The starting design is a 64-residue minibinder that lays two strands against its target, a superoxide dismutase family protein from an unclassified Streptomyces (possibly one domain of it).

Starting design: MRLYYYEVTLTSPDGETYLIFRAGRDEDDARRSLATPRNLPPDFNEADWRIEVRRVKAQWQAFR

Target: MNLVPAGAPIEVVQRGGHGRVSVSVRVEGLAAGRAYGAHVHQGECGGDPAAAGGHYQHREDPVQPSMDPACANPESEVWLGFTTDAHGAGAASARQSRELRSGEARSVVLHGMPGGAGARIACFTVAFEPAAVESMPFGRVSVAPVPVKSPVHRGR

Predicted structure:
């Protein structure tokens, strides 16, 4: 049984600013009326469920797998579990008092049961980056003399 | 029908950035989803905000 069909619609929104972040997810095409666990994970998806690594944690646990409640909680991790509606759509939001660290939040992983107790059933690679961090890398300096509306690449 | 994934970046006049990852058939399709107010900032204004769209190599990995 495939609990997450290939091509299931997903939308992920990251809103950052003022030293805070909010992450929202919506997934469609799932079984109706079913509870799923979901979290932001450190690594990109791969063929092995373990490739995504552990949960992203604002307060990092030096012992892995992390079971310390000071680290494994909704203020430190990004918990996005949901129960699907009658149409098989689920959504969740998480708000955090700190922005996600650059390069350390690379996927959303679904679990077959709430709270991460079930097996990882699907993984969606998405790079979460902090908002509003000015960067001065030499390779990002625009040398086009007159781009009036030229975007600076989103790597800022 | 083939779907790709897009990163849509909205930048407010104040410099606040919203990153939205969504599926679409092409870039124009990903832009058209901005007409759905569900995920837009309440003060979003297409005339005043910068909108950037790029395709990304995101995909679902389903496990058995």
């Amino acid at each position: 049984m495939n609990l997450v069909p290939a091509g299931a619609p997903i939308e992920v929104v990251q809103r950052g600013g003022h030293g805070r972040v909010s992450v929202s997810v919506r997934v469609e095409g799932l079984a109706a009326g079913r509870a799923y666990g979901a979290h932001v994970h450190q690594g990109e998806c791969g063929g092995d469920p373990a490739a995504a690594g552990g949960h992203y944690q604002h307060r990092e646990d030096p012992v892995q797998p992390s079971m310390d409640p000071a680290c494994a909680n909704p203020e430190s991790e990004v918990w996005l579990g949901f129960t699907t509606d009658a149409h098989g759509a689920g959504a969740a939001s998480a708000r955090q008092s700190r922005e996600l660290r650059s390069g350390e939040a690379r996927s959303v992983v679904l679990h077959g049961m709430p709270g991460g107790a079930g097996a990882r059933i699907a993984c969606f690679t998405v790079a979460f980056e902090p908002a509003a961090v000015e960067s001065m890398p030499f390779g990002r300096v625009s040398v086009a003399p007159v781009p009036v509306k030229s975007p600076v690449h989103r790597g800022r | 029908m083939r779907l790709y994934y897009y990163e849509v970046t909205l930048t407010s006049p104040d410099g606040e950035t919203y990153l939205i990852f969504r599926a679409g058939r092409d870039e124009d399709d990903a832009r058209r989803s901005l007409a759905t107010p569900r995920n837009l900032p309440p003060d979003f204004n297409e005339a005043d905000w910068r909108i950037e769209v790029r395709r990304v190599k995101a995909q679902w990995q389903a496990f058995r």

The binder's second strand pairs through L19 and F21 with the backbone of target Q14 and V12. Its fourth strand pairs through Q61 and F63 with target C123 and I121, while binder W60 lies among hydrophobic target residues. Every structure and outcome here is computed, and no affinity has been measured. Each mutant carries replacements in the binder and is compared with the incumbent, the best design so far.

Q: Binder F63 rests against target D48, P49 and R120 through C123. Does F63A make the modelled association less stable?

A: No, predicted stability is about the same, and F63 stays. The binder shifts, and alanine keeps only target P49 and I121, including the backbone hydrogen bond. That pairing may matter more than the ring.

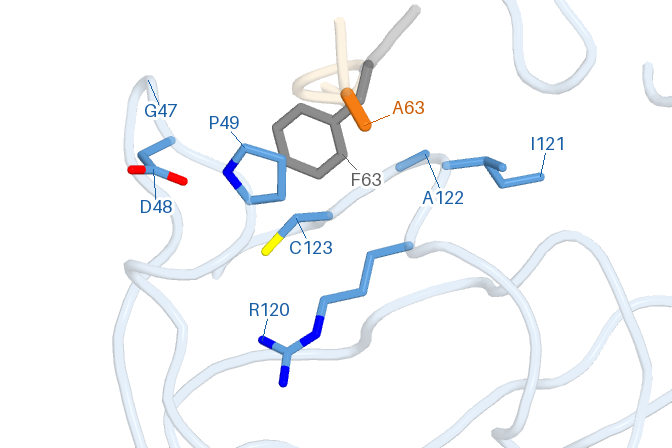
F63A near target P49 and I121, with the old side chain gray, the new one orange and target residues blue. Throughout, dashed lines are the polar contacts of just the one model drawn; the text goes by what most predictions agree on, which may be fewer bonds.

Q: Binder L19 pairs with and leans on target Q14. What would you expect from L19R?

A: Expect much stronger predicted binding; this mutant becomes the incumbent. The binder shifts, and arginine keeps the pairing while adding hydrogen bonds to target Q14 and the backbone of target A127 and E129. A long hydrogen-bond donor probably suits this polar spot, reaching partners that leucine cannot use.

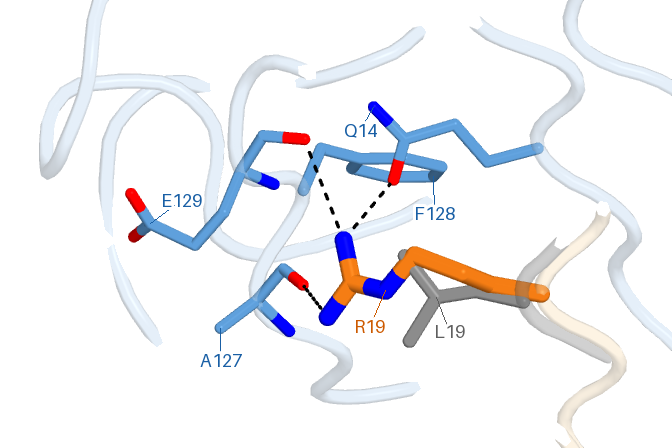
L19R with target Q14, A127 and E129.

Q: Binder F63 now touches target P49 and R120 through C123. Predict the consequence of F63Y for target engagement.

A: Probably no change in modelled engagement, so the incumbent stands. Tyrosine hydrogen-bonds to the backbone of target G46, but binder Q61 loses its bond there, perhaps making an even trade.

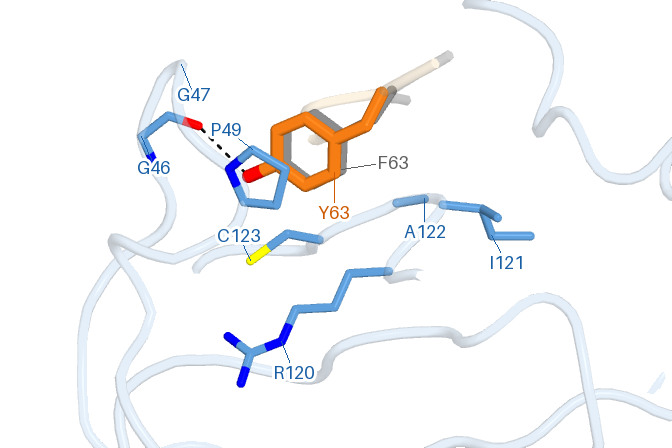
F63Y with target G46, P49 and I121.

Q: Binder A58, in a loop, sits against target F124. Will A58G let the binder engage more strongly?

A: No, about as strongly in the prediction, and A58 stays. Glycine only grazes target T125, suggesting that the lost methyl contact contributes little.

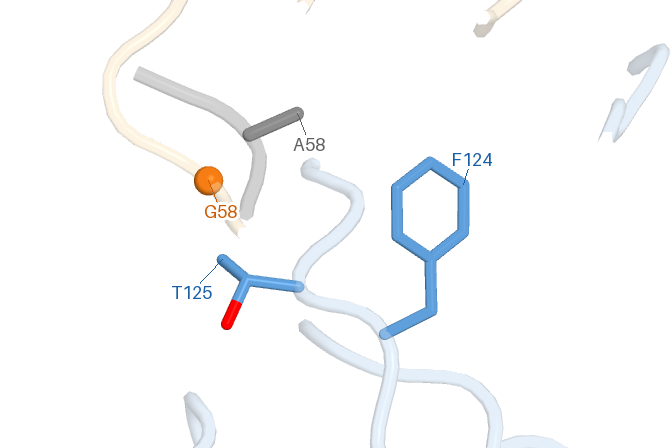
A58G with target F124 and T125.

Q: Binder L10, in the first strand, has no lasting target contact. Is L10A better, worse or the same for predicted binding?

A: Better, and L10A is carried forward. Alanine makes no steady contact either. Elsewhere, binder N39 gains target V13 and binder R22 loses target E11. The effect is presumably indirect, and these contacts do not explain it.

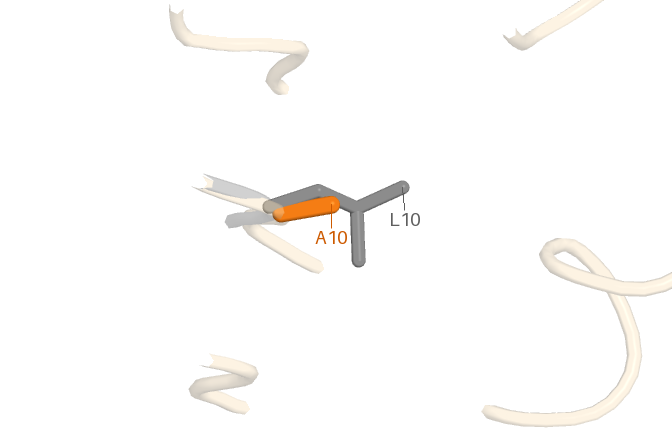
L10A, with no target residue close enough to be drawn.

Q: Binder R64, the terminal residue, brushes target M1, N2, A119 and I121. Would dropping R64Q from the panel mean missing a better binder?

A: No, it is predicted to bind about the same and is not kept. Glutamine merely skims target M1, so this position seems peripheral.

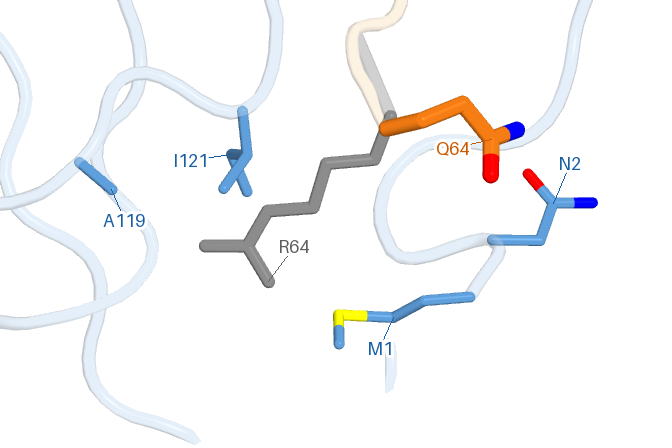
R64Q with target M1, N2, A119 and I121.

Q: Binder Y18 hydrogen-bonds to target R15, D28 has no steady contact, and A62 grazes target V4, I121 and A122. Do Y18W, D28Q and A62I together make association less stable?

A: No, computed stability is about the same, and the incumbent remains. Tryptophan lies against target V13 and R15 without the hydrogen bond, isoleucine meets target V4, and glutamine stays clear. Added packing may offset the lost bond.

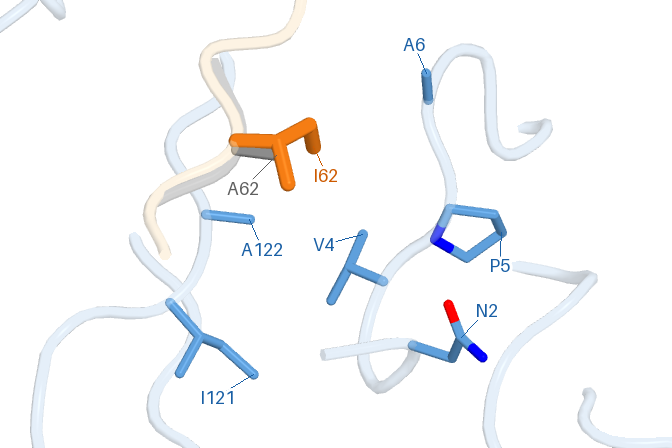
A62I with target V4, I121 and A122.

Q: Binder N39, in a loop, hydrogen-bonds to target E11 and touches target V13. What would you expect from N39Y?

A: Expect roughly unchanged predicted binding, so N39 stays. Tyrosine keeps both interactions and also rests on target E11, while binder I20 loses that contact. The ring seems to redistribute the packing.

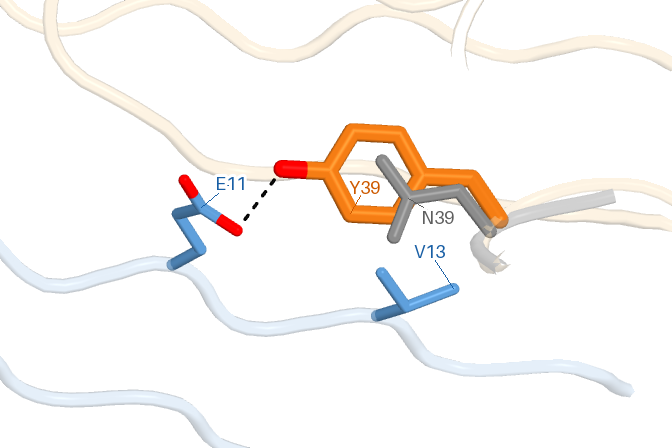
N39Y with target E11 and V13.

Q: Binder Q59 pairs with target T125, Q61 pairs with target C123 and touches target G46, and F63 lies along target P49 and R120 through C123. Predict the consequence of Q59D, Q61R and F63Y together.

A: Stronger predicted engagement, and all three join the incumbent. The backbone pairings persist, and both arginine and tyrosine hydrogen-bond to the backbone of target G46. Gripping this loop with two donors may help, but no single replacement can be credited, and F63Y alone made little difference.

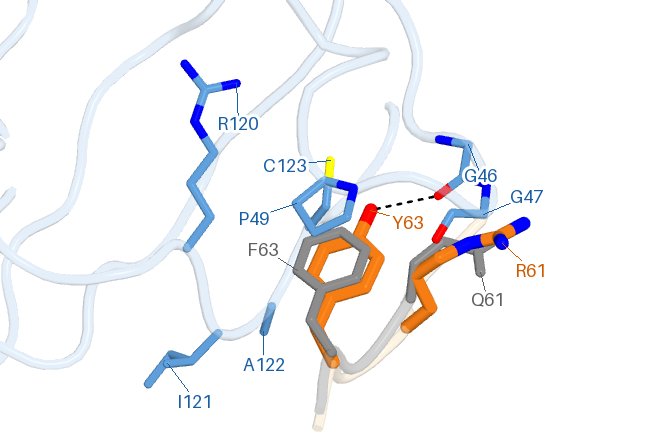
F63Y and Q61R with target G46, P49, I121 and C123.

Q: Binder R22 hardly reaches target I10 and E11, while R61 and Y63 both bond to target G46. Will R22H, R61E and Y63F let the binder engage more strongly?

A: No, less strongly in the model, and the incumbent holds. Histidine settles against target E11, but both hydrogen bonds to target G46 vanish, as does binder D59's pairing with target T125. Neither glutamate nor phenylalanine can donate to a backbone carbonyl, a plausible cause, though the effects are not separated.

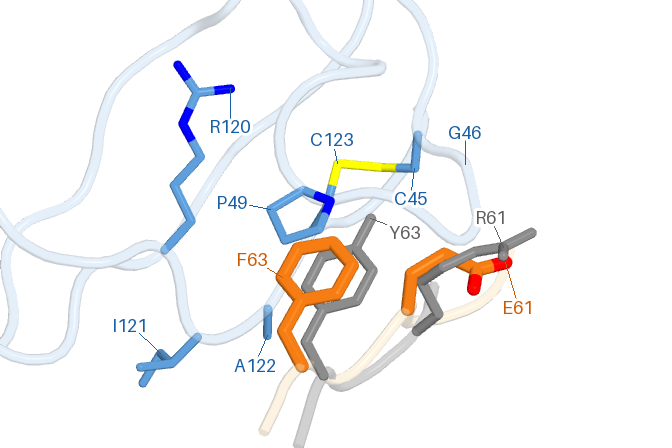
Y63F and R61E with target C45, G46, P49 and I121.

Q: In this incumbent, binder R64 only brushes target N2. Is R64Q better, worse or the same for predicted binding?

A: The same, and R64 stays. Glutamine makes the same faint contact, suggesting that charge matters little here.

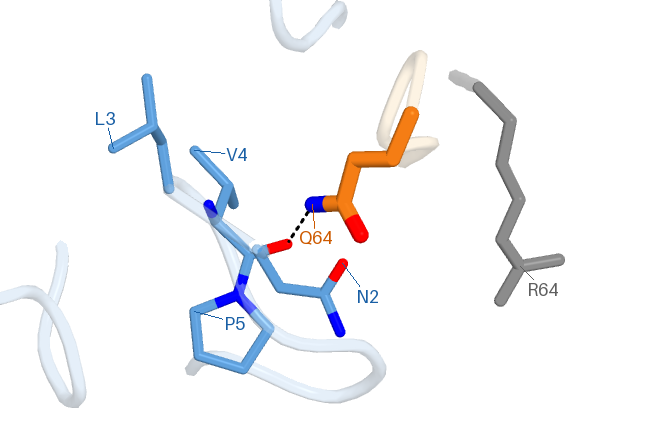
R64Q with target N2 and V4.

Q: Binder T17 pairs with target G16, Y18 packs and hydrogen-bonds against target R15, and D59 pairs with target T125. Would skipping the mutant with T17S, Y18D and D59H mean missing a better binder?

A: No, predicted binding declines, and it is set aside. Serine keeps the pairing, aspartate forms a salt bridge with target R15, and histidine adds packing and a hydrogen bond at target T125. These gains may not repay the loss of the tyrosine ring and of contacts elsewhere, including binder R19's bond to target A127, but the cause is not isolated.

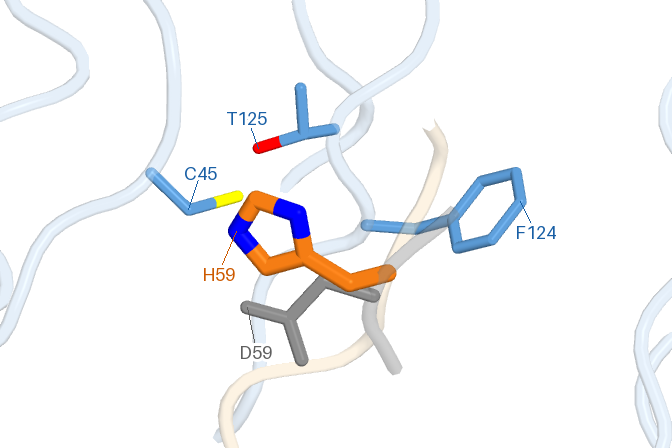
D59H with target C45, F124 and T125.

Q: Binder R61 hydrogen-bonds to the backbone of target G46 and pairs with target C123. Does R61K make association less stable?

A: Yes, the modelled association becomes less stable, so R61 stays. Lysine keeps the pairing and touches target C45 and G46, but the bond to G46 is gone. Since the charge is unchanged, the reach and geometry of arginine's guanidinium group probably matter.

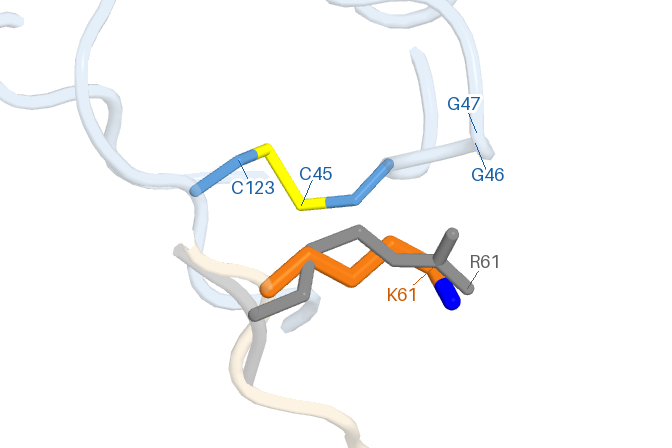
R61K with target C45, G46 and C123.

Q: Binder V8 and P37 make no steady target contact, and T17 pairs with target G16. What would you expect from V8I, T17V and P37N together?

A: Expect stronger predicted binding; all three are carried forward. Valine keeps the pairing and adds a nonpolar contact with target A131, asparagine hydrogen-bonds to target E11, and isoleucine stays out of contact. Either new interaction could help, even though binder R38 loses a salt bridge with target E11 and binder R19 loses a side-chain bond to target Q14.

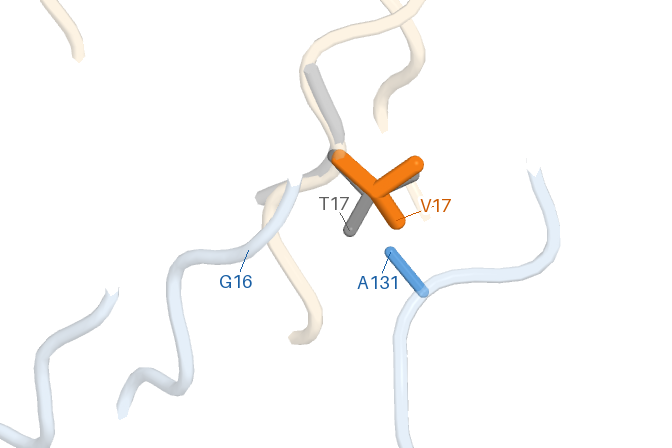
T17V with target G16 and A131.

Q: Binder R64 still just skims target N2. Predict the consequence of R64Q in this incumbent.

A: Probably no change in computed engagement, and it is not adopted. Glutamine skims the same residue, so there is apparently little to gain or lose.

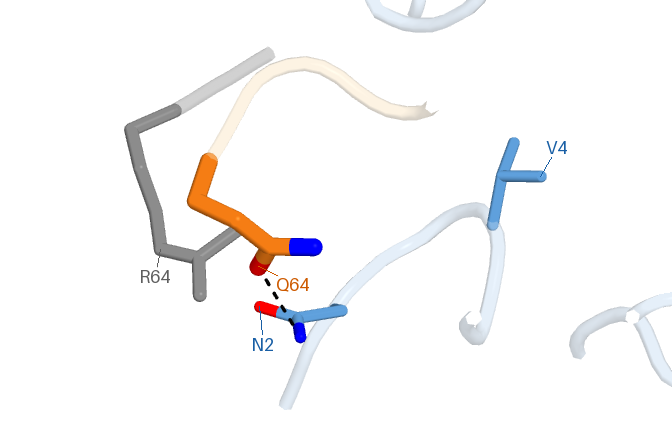
R64Q with target N2 and V4.

Q: Binder T9 has no lasting target contact, A62 touches target V4, and R64 grazes target N2. Will T9I, A62V and R64Q let the binder engage more strongly?

A: No, about as strongly in the prediction, leaving the incumbent in place. Isoleucine makes no steady contact, valine meets the same target V4, and glutamine brushes target M1 and L3. Extra bulk at 62 seems to find little new surface.

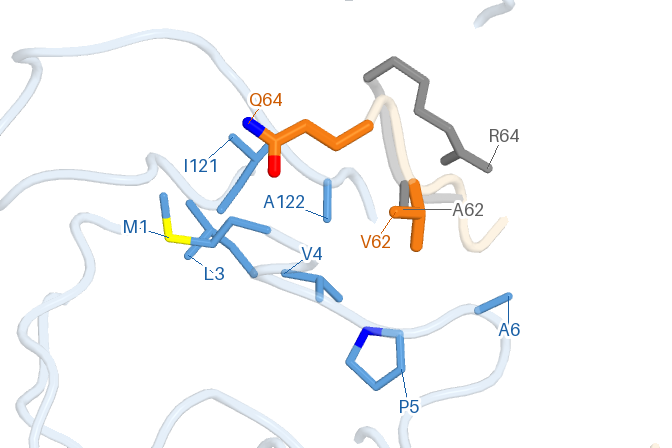
A62V and R64Q with target M1, L3 and V4.

Q: Binder F21 pairs with target V12 and rests on target V12, F124 and V126; R38 has no steady contact, and R64 brushes target N2. Is the mutant with F21N, R38P and R64Q better, worse or the same for predicted binding?

A: The same, and none is kept. Asparagine retains the pairing and touches target F124 and V126, proline meets target R26, and glutamine hydrogen-bonds to target N2. The ring at 21 may be dispensable, unless the new contacts mask its loss.

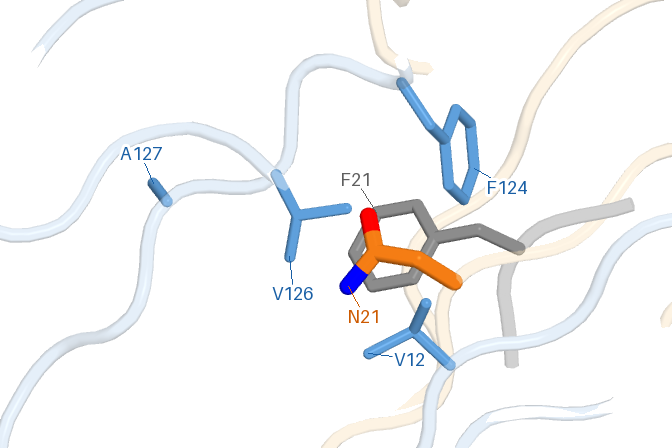
F21N with target V12, F124 and V126.

Q: Binder W60 nestles among target V4, I10, A122, C123 and F124 and hydrogen-bonds to the backbone of target A8. F21 lies on target V12, F124 and V126, and R64 grazes target N2. Would passing over the mutant with F21N, W60Y and R64Q mean missing a better binder?

A: No, predicted binding declines, and the incumbent stays. Asparagine keeps its pairing and glutamine still grazes target N2. Tyrosine bonds to the backbone of target P5 and loses target V4, I10, C123 and F124. W60Y is the likeliest cause, since the other two appeared in a mutant with unchanged predicted binding.

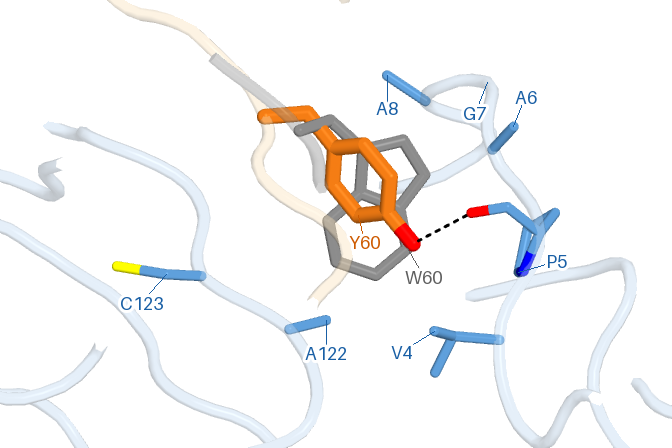
W60Y with target V4, P5, A8 and A122.

Q: Binder W60 fills the pocket lined by target V4, I10 and A122 through F124. Does W60Y alone make association less stable?

A: Yes, predicted association becomes less stable, and W60 stays. Tyrosine again bonds to target P5 and loses target V4, I10 and C123, while binder R61 loses its bond to target G46. The larger indole probably fills the pocket better and helps seat the neighbouring residues.

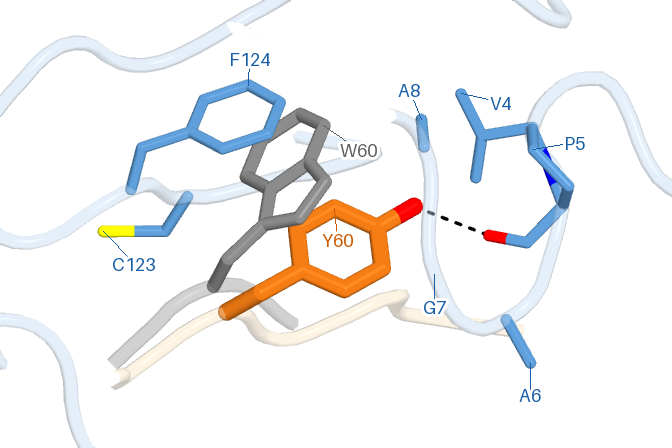
W60Y with target V4, P5, A8 and F124.

The best design overall carries V8I, L10A, T17V, L19R, P37N, Q59D, Q61R and F63Y. Its modelled interface is confident, and its predicted binding is far better than that of the start.

Final design: MRLYYYEITATSPDGEVYRIFRAGRDEDDARRSLATNRNLPPDFNEADWRIEVRRVKADWRAYR

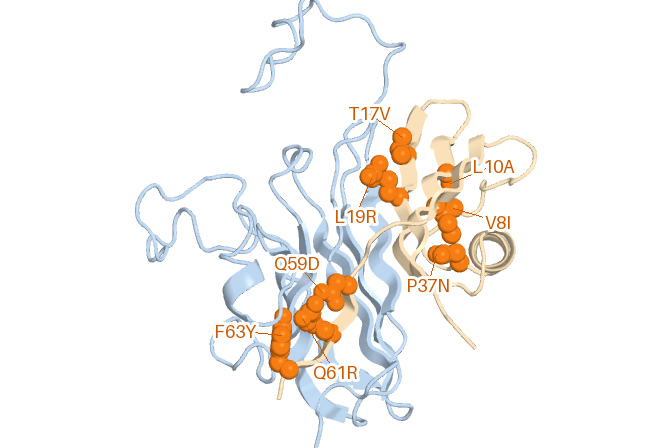
The final complex, with the target pale blue, the binder pale orange and side chains that differ from the start as orange spheres.

The predictions favor a binder that pairs with two target strands: binder positions 17, 19 and 21 along target G16, Q14 and V12, and positions 59, 61 and 63 along target T125, C123 and I121. They favor tryptophan at 60 for the hydrophobic pocket and arginine at 61 to reach the backbone of target G46. Arginine at 19, beside target Q14, gives the largest predicted gain, although its early bonds to target A127 and E129 are not evident in the final model.

Alanine at binder position 10 also helps in the predictions, for unclear reasons. Valine at 17, asparagine at 37 and tyrosine at 63 have support only within combinations, and an aromatic at 18 appears to suit target R15. Binder positions 58, 62 and 64 tolerate the replacements tried.

The predictions argue against tyrosine at 60 and lysine at 61 and, less directly, against glutamate at 61 and the combination of T17S, Y18D and D59H. Keeping a positive charge or adding a salt bridge is not enough to preserve modelled binding when shape and hydrogen-bond geometry change with it.